Q: What surface of the target does this nanobody cover?

A: It covers a sheet of strands on endoribonuclease YbeY from Actinomycetota, along with an adjoining helix and nearby loops. All structures and binding effects here come from computer prediction, not from laboratory experiments.

Q: The target sequence is: MEVEARLGDGAQRVDLAPLVDHVRFACAQVGIERATVGLVVISPDEMADISGAHRGTPEPTDVLSFPVDGPEARDWPTEGPPPELGDILICPEAAQEPLTTLAVHGLLHLVGYDHEVDDGEMLALQDDIVHAAGSA

The starting nanobody, numbered sequentially rather than by an antibody scheme, is: QVQLVESGGGLVQAGGSLRLSCAASGSISSIYVMGWYRQAPGKQRELVATITFVGFIRYADSVKGRFTISRDNAKNTVYLQMNSLKPEDTAVYYCRHLQLIRGGYEDYWGQGTQVTVSS

Predicted complex (target, then binder):
Amino acid sequence: MEVEARLGDGAQRVDLAPLVDHVRFACAQVGIERATVGLVVISPDEMADISGAHRGTPEPTDVLSFPVDGPEARDWPTEGPPPELGDILICPEAAQEPLTTLAVHGLLHLVGYDHEVDDGEMLALQDDIVHAAGSA
Amino acid sequence: QVQLVESGGGLVQAGGSLRLSCAASGSISSIYVMGWYRQAPGKQRELVATITFVGFIRYADSVKGRFTISRDNAKNTVYLQMNSLKPEDTAVYYCRHLQLIRGGYEDYWGQGTQVTVSS
Repeated sequence: MEVEARLGDGAQRVDLAPLVDHVRFACAQVGIERATVGLVVISPDEMADISGAHRGTPEPTDVLSFPVDGPEARDWPTEGPPPELGDILICPEAAQEPLTTLAVHGLLHLVGYDHEVDDGEMLALQDDIVHAAGSA
Repeated sequence: QVQLVESGGGLVQAGGSLRLSCAASGSISSIYVMGWYRQAPGKQRELVATITFVGFIRYADSVKGRFTISRDNAKNTVYLQMNSLKPEDTAVYYCRHLQLIRGGYEDYWGQGTQVTVSS
């Protein structure tokens, strides 16, 4: 499991380690052992630019996910290259929840959960994961 | 709406080089993922190289150091430079293009280009 994380240009300085740890933990909780994922903390200006391209019924602008192989990852072949789950983008200045919660939220979207069309399964799983990570 | 045109495949001797190109045309709005996958006969399609939305580049371990992915967003084109080719690189190579749309994304795949590496 490999998380590549960085602070984007103009982004608020935050400690990336807890975010990386929560993404790794969330992957394990959904049964994904082999994957790559990107995590970027971005500025409000960059988030607004990106969110504008993804309009309609936009998600809260504090976290966005851009999947690649993530929706297929739970059925991925055990041999060969691991799946690239995609990118999680977090804007701390817009956050309405802890950044670690946003990181878990972003991962669940990358792997195909969608709380806008489910019966509460994603947010219940998110709460369980965040609680379990805080108890470790 | 979007068409992907792959080129650059062919027959090459082991140790040789090829450069694949994949040009996207049509109703191009906002590109966020470009990549190459391959499928050998009787095998599942596998990731070769990708560039994610924010520009993270990923290679399959079997091609690291030999293959280089790049993209030219002004031309809506992704490239795969393949050096030190081996017979096990023989496959149909597919390019993939993700485009942002309102409410999500569209996932486009090319028809594939054959790469054959002879010993």

Does binding get worse or better with V54P+F56Y+R58S?

A: Much worse, most likely, and no reliable pose emerges. All three sit in the binder's CDR2. Val54 hydrogen-bonds through its backbone to the target's Arg6 and Asp87, Phe56 lies against Glu4, Arg6, Gly38 and Val40, and Arg58 touches Thr36. Proline lacks a backbone NH, which may contribute.

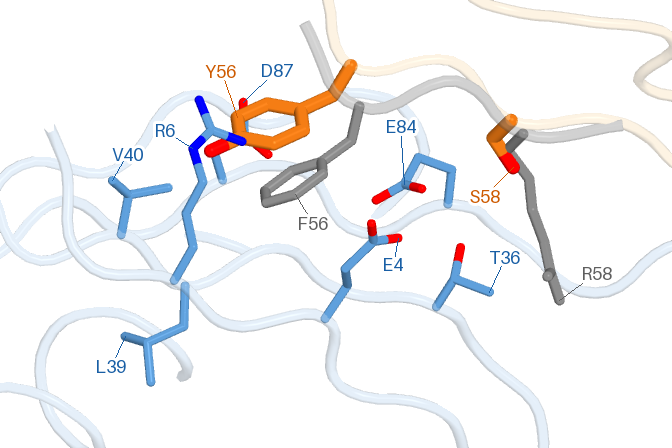
F56Y+R58S overlaid on the earlier pose near target Glu4, Arg6 and Thr36, with old side chains gray, new ones orange and target residues blue. Throughout, dashed lines are the polar contacts of just the one model drawn; the text counts only contacts that most of the models share.

Q: Tell me what V33Q+F56K+R96Y does to affinity.

A: It lowers predicted affinity sharply, leaving the placement uncertain. The binder's Val33, in CDR1, rests on target Val68, while Arg96, in CDR3, bonds to Val68's backbone and pairs with Asp69. Tyrosine cannot keep that salt bridge, and Lys56 may be repelled by target Arg6.

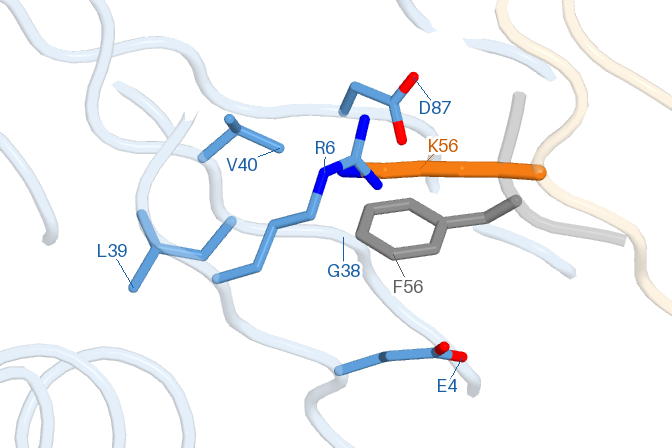
F56K overlaid on the earlier pose near target Glu4, Arg6 and Val40.

Q: So if I introduce G103Y+Y105S, does binding go down?

A: Yes, it is predicted to drop. In CDR3, Gly103 makes a backbone hydrogen bond with target Arg55, and Tyr105 leans on Pro67. Neither replacement keeps a stable contact, and the binder's Ile31 newly meeting target Ala53 and His54 apparently does not compensate.

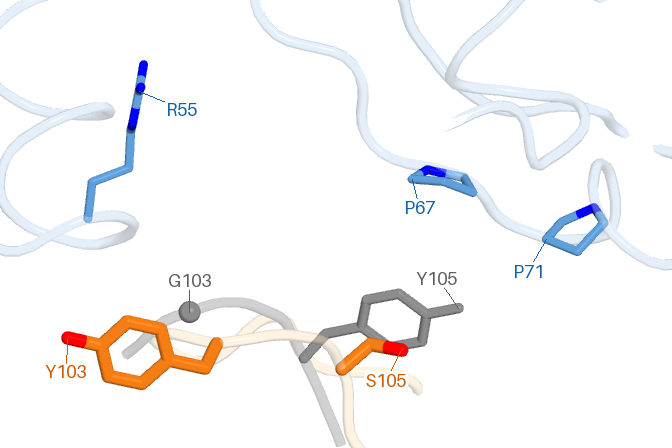
G103Y+Y105S with target Arg55, Pro67 and Pro71.

Q: Does Y32F+T52W+F53I improve recognition of the target?

A: No, predicted recognition worsens greatly, with no dependable pose. The binder's Tyr32 hydrogen-bonds to the backbone of target Pro67, Thr52 bonds to Asp87, and Phe53 nestles among Ile50, Phe66 and Leu89. Removing two hydroxyls and an aromatic ring together offers several possible causes.

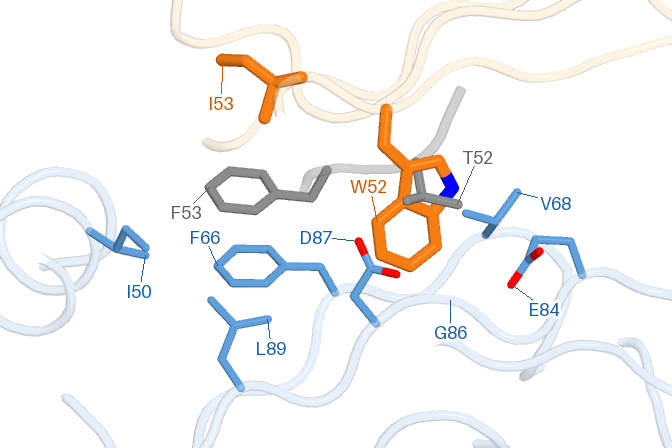
T52W+F53I overlaid on the earlier pose near target Ile50, Phe66 and Asp87.

Q: Is binding worse or better with T52L+F53W+F56L?

A: Far worse, most likely, and the binder cannot be placed with confidence. Leucine cannot reproduce Thr52's side-chain bond to target Asp87. Trp53 may crowd the hydrophobic patch, while Leu56 lacks the flat face that Phe56 lays over target Gly38.

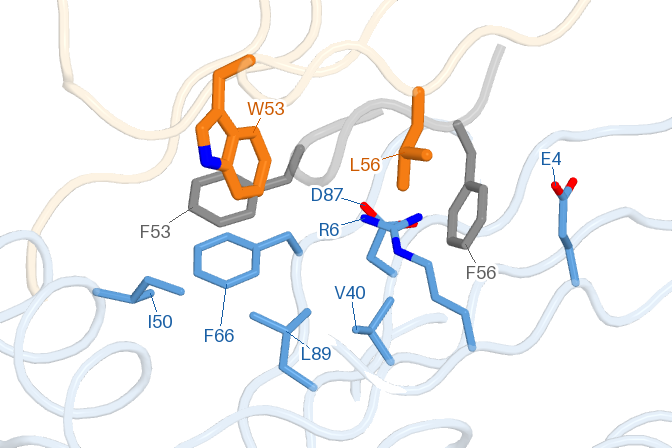
F53W+F56L overlaid on the earlier pose near target Arg6, Val40, Phe66 and Leu89.

Q: What does S30P+I31L do to affinity?

A: It raises predicted affinity, making this the best design so far, and both changes carry forward. Neither CDR1 position holds a lasting contact before or after, but the pose shifts. The binder's Thr50 reaches target Val68 and Glu84, and Arg96 gains a salt bridge with Glu72 while losing its bond to Val68. Arg102 leaves target Gly56. Proline may stiffen the loop, though the contacts do not establish a cause.

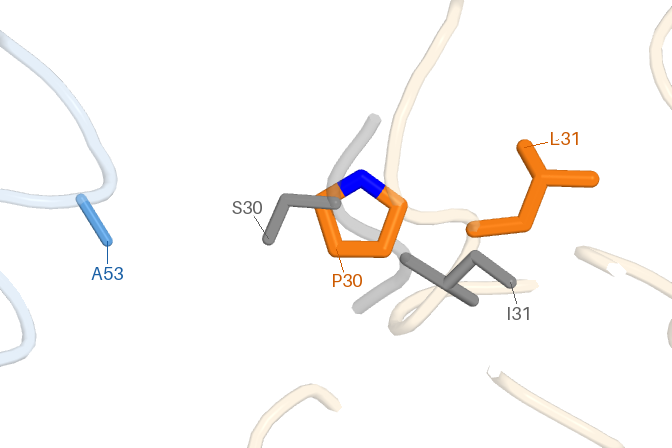
S30P+I31L with target Ala53.

Q: If I add I101T+Y105N, does binding go down?

A: Yes, it is expected to fall steeply, with no trustworthy pose. The binder's Ile101 has no regular partner, but Tyr105 now lies against target Pro67, Pro71 and Gly112 and bonds to the backbones of His109 and Gly112. Asparagine is probably too short to span these.

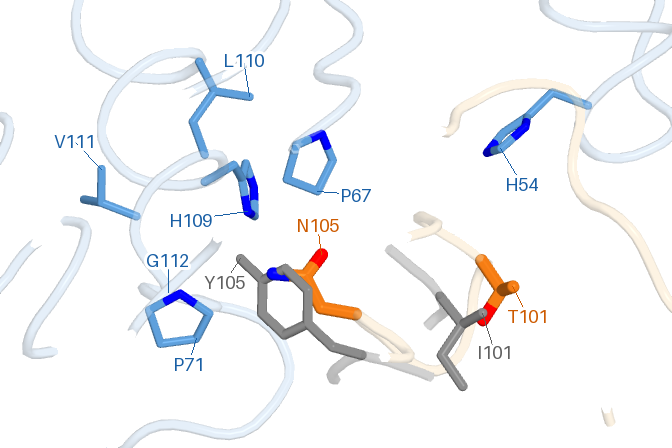
I101T+Y105N overlaid on the earlier pose near target Pro67, His109 and Gly112.

Q: Does F53W+L98Y confer improved recognition?

A: No, computed recognition is much poorer and the pose is unresolved. The binder's Phe53 fits against target Ile50, Phe66 and Leu89, and Leu98, in CDR3, against Pro67 and Val68. Both replacements are larger, so crowding at either site is plausible.

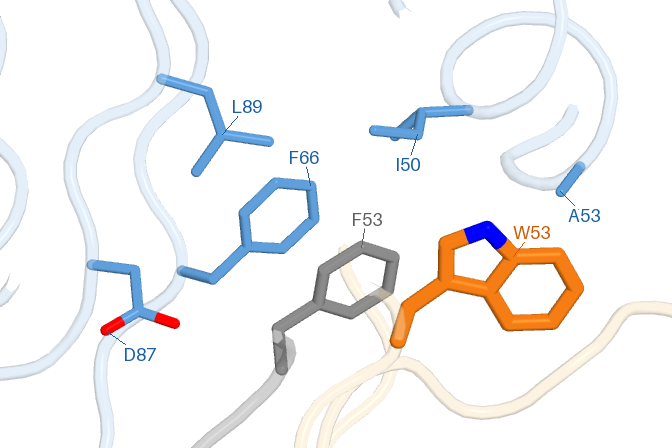
F53W with target Ile50, Phe66 and Leu89.

Q: Does binding get worse or better with T52S+V54P+R58Y?

A: Considerably worse, most likely, and the pose moves. Ser52 keeps the hydrogen bond to target Asp87 but loses threonine's packing. Pro54 bonds to Arg6 and still touches Val40, but gives up Asp87 and Leu89. Tyr58 only grazes the target, whereas Arg58 bonds to Thr36 and Val37's backbone and pairs with Glu84. CDR2's polar attachments appear to matter.

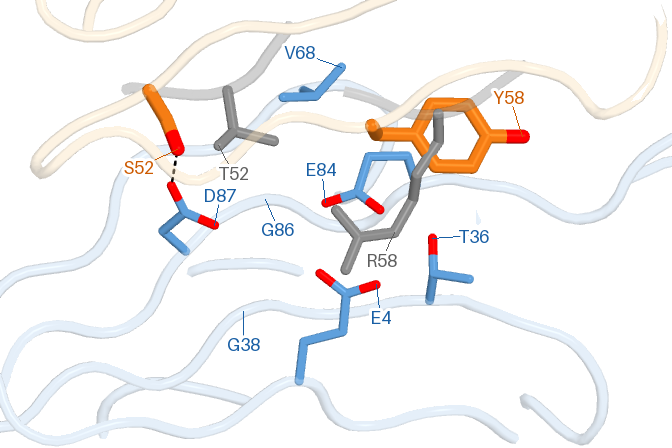
T52S+R58Y with target Thr36, Glu84 and Asp87.

Q: Tell me what F56Y+L100E does to affinity.

A: It lowers modelled affinity substantially. Tyr56 keeps target Glu4 and Gly38 but loses Arg6 and Val40, and nearby Arg58 loses its bonds to Thr36 and Val37. In CDR3, Leu100 rests on target Pro67, whereas Glu100 merely brushes Ser65. Added polarity seems to suit these sites poorly, though the two effects cannot be separated.

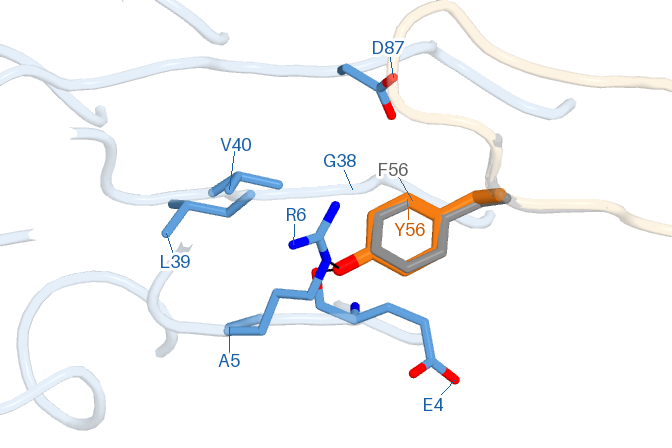
F56Y with target Glu4, Arg6, Gly38 and Val40.

Q: So if I introduce S29F+T50V+L98V, does binding go down?

A: No, it is predicted to go up, and all three join the best design so far. Position 29 makes no persistent contact either way, Val50 keeps target Glu84 but loses Val68, and Val98 only skims Pro67. Elsewhere, the binder's Leu31 gains target Ile50 and Arg96 recovers its bond to Val68, while Arg58 loses its bond to Thr36. Smaller side chains may let the loops settle, but these mixed contacts explain little.

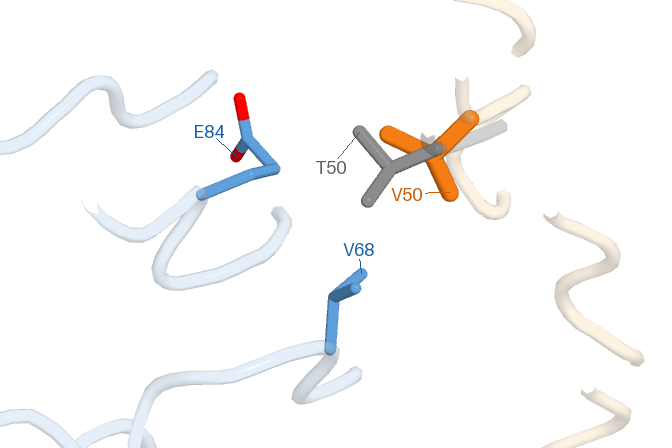
T50V with target Val68 and Glu84.

Q: Does F53T+R58P+R96S improve recognition?

A: No, predicted recognition deteriorates badly, without a credible pose. The binder's Arg58 now pairs with target Glu4 and Glu84, and Arg96 with Asp69. This variant removes both positive charges facing that acidic surface, plus the Phe53 ring that covers the hydrophobic patch.

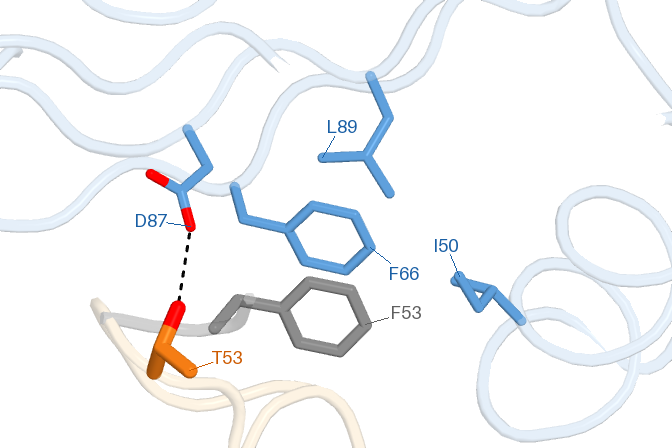
F53T with target Ile50, Phe66 and Leu89.

Q: Is binding worse or better with L31K+V50Y+R58Q?

A: Much worse, most likely, and no clear placement emerges. The binder's Leu31 sits against target Ile50, Ala53 and His54, where a charge may be unwelcome. Tyr50 adds bulk beside target Glu84, and neutral Gln58 cannot form arginine's salt bridges.

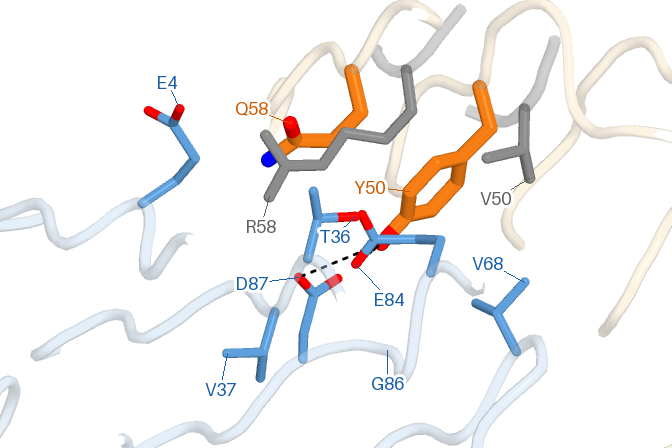
V50Y+R58Q with target Glu4, Thr36 and Glu84.

Q: What does F53M+V54K+L100E do to affinity?

A: It cuts predicted affinity heavily and leaves the pose in doubt. The binder's Val54 packs against target Val40 and Leu89, and Leu100 against His54 and Phe66. Charges at these largely nonpolar contacts are probably costly, and flexible Met53 may replace the ring poorly.

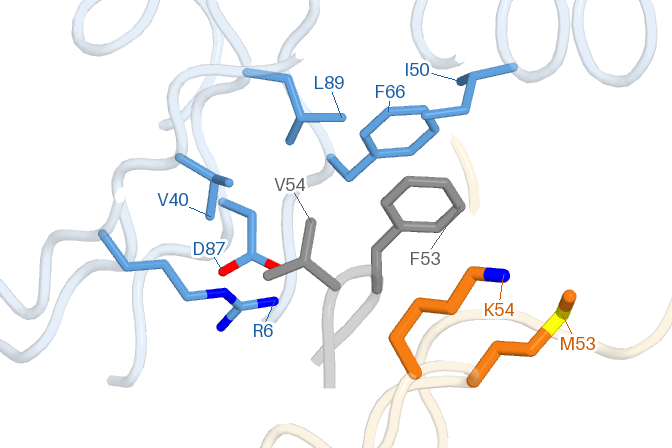
F53M+V54K overlaid on the earlier pose near target Arg6, Val40, Phe66 and Leu89.

Q: If I introduce V33A+I101T+Y105N, does binding go down?

A: No, it is expected to rise, and all three are kept. Ala33 only grazes target Val68, Thr101 brushes His54 as isoleucine does, and Asn105 retains Pro67. CDR1 engages the helix: Phe29 meets target His54, Pro30 meets Ala53, and Leu31's backbone bonds to His54. Some packing is lost, including Phe53's on target Ile50.

The same I101T+Y105N pair fares badly earlier, when Tyr105 has more partners to lose. That difference, V33A or both may explain the reversal.

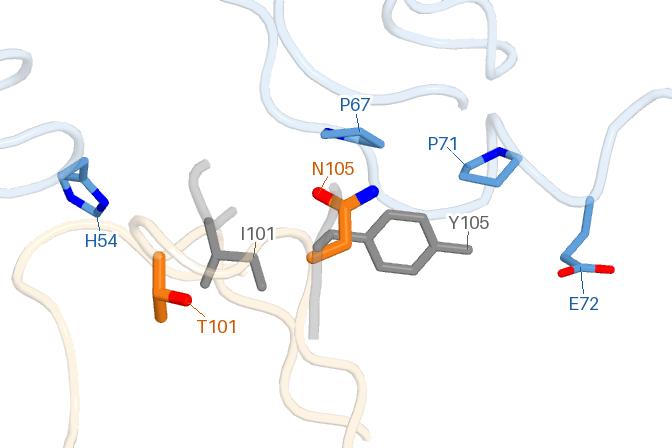
I101T+Y105N with target His54, Pro67 and Pro71.

Q: Which design is best overall?

A: This last one, combining S29F+S30P+I31L+V33A+T50V+L98V+I101T+Y105N. It is predicted to bind far better than the start, with a confidently modelled interface.

Its sequence is: QVQLVESGGGLVQAGGSLRLSCAASGSIFPLYAMGWYRQAPGKQRELVAVITFVGFIRYADSVKGRFTISRDNAKNTVYLQMNSLKPEDTAVYYCRHVQLTRGGNEDYWGQGTQVTVSS

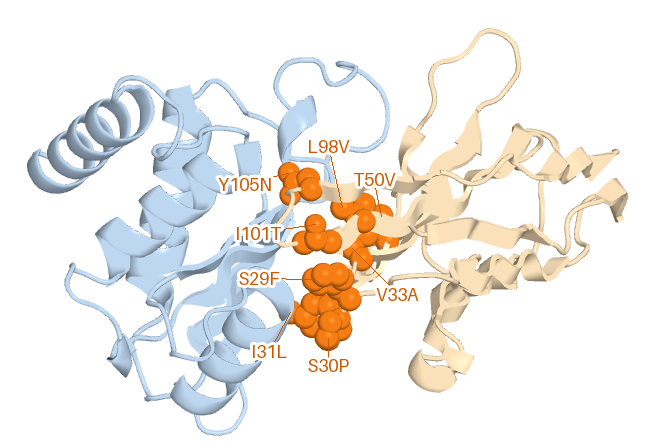
The final complex, with the target pale blue, the binder pale orange and side chains that differ from the start as orange spheres.

Q: What does this target want from a binder?

A: The predictions favor a conserved CDR2 against the strands. That means a small hydroxyl-bearing Thr52 for target Asp87, Phe53 against Phe66, Val54 with its backbone bonded to Arg6 and Asp87, and Phe56 over Gly38 and Val40. They also favor positive charge facing the acids, with binder Arg58 at Glu4 and Glu84 and Arg96 at Asp69, supported by framework Tyr37.

Around the target's Ile50, Ala53, His54 and Phe66, they favor nonpolar side chains at binder positions 29, 30, 31 and 100. Compact residues suit 33, 50 and 98, while the preference at 105 depends on context.

They disfavor replacing either phenylalanine in CDR2 or those two arginines, putting proline at 54, adding charge at 31, 54 or 100, and placing tyrosine at 50 or 98. Every variant combines changes, so each preference for a single position remains an inference.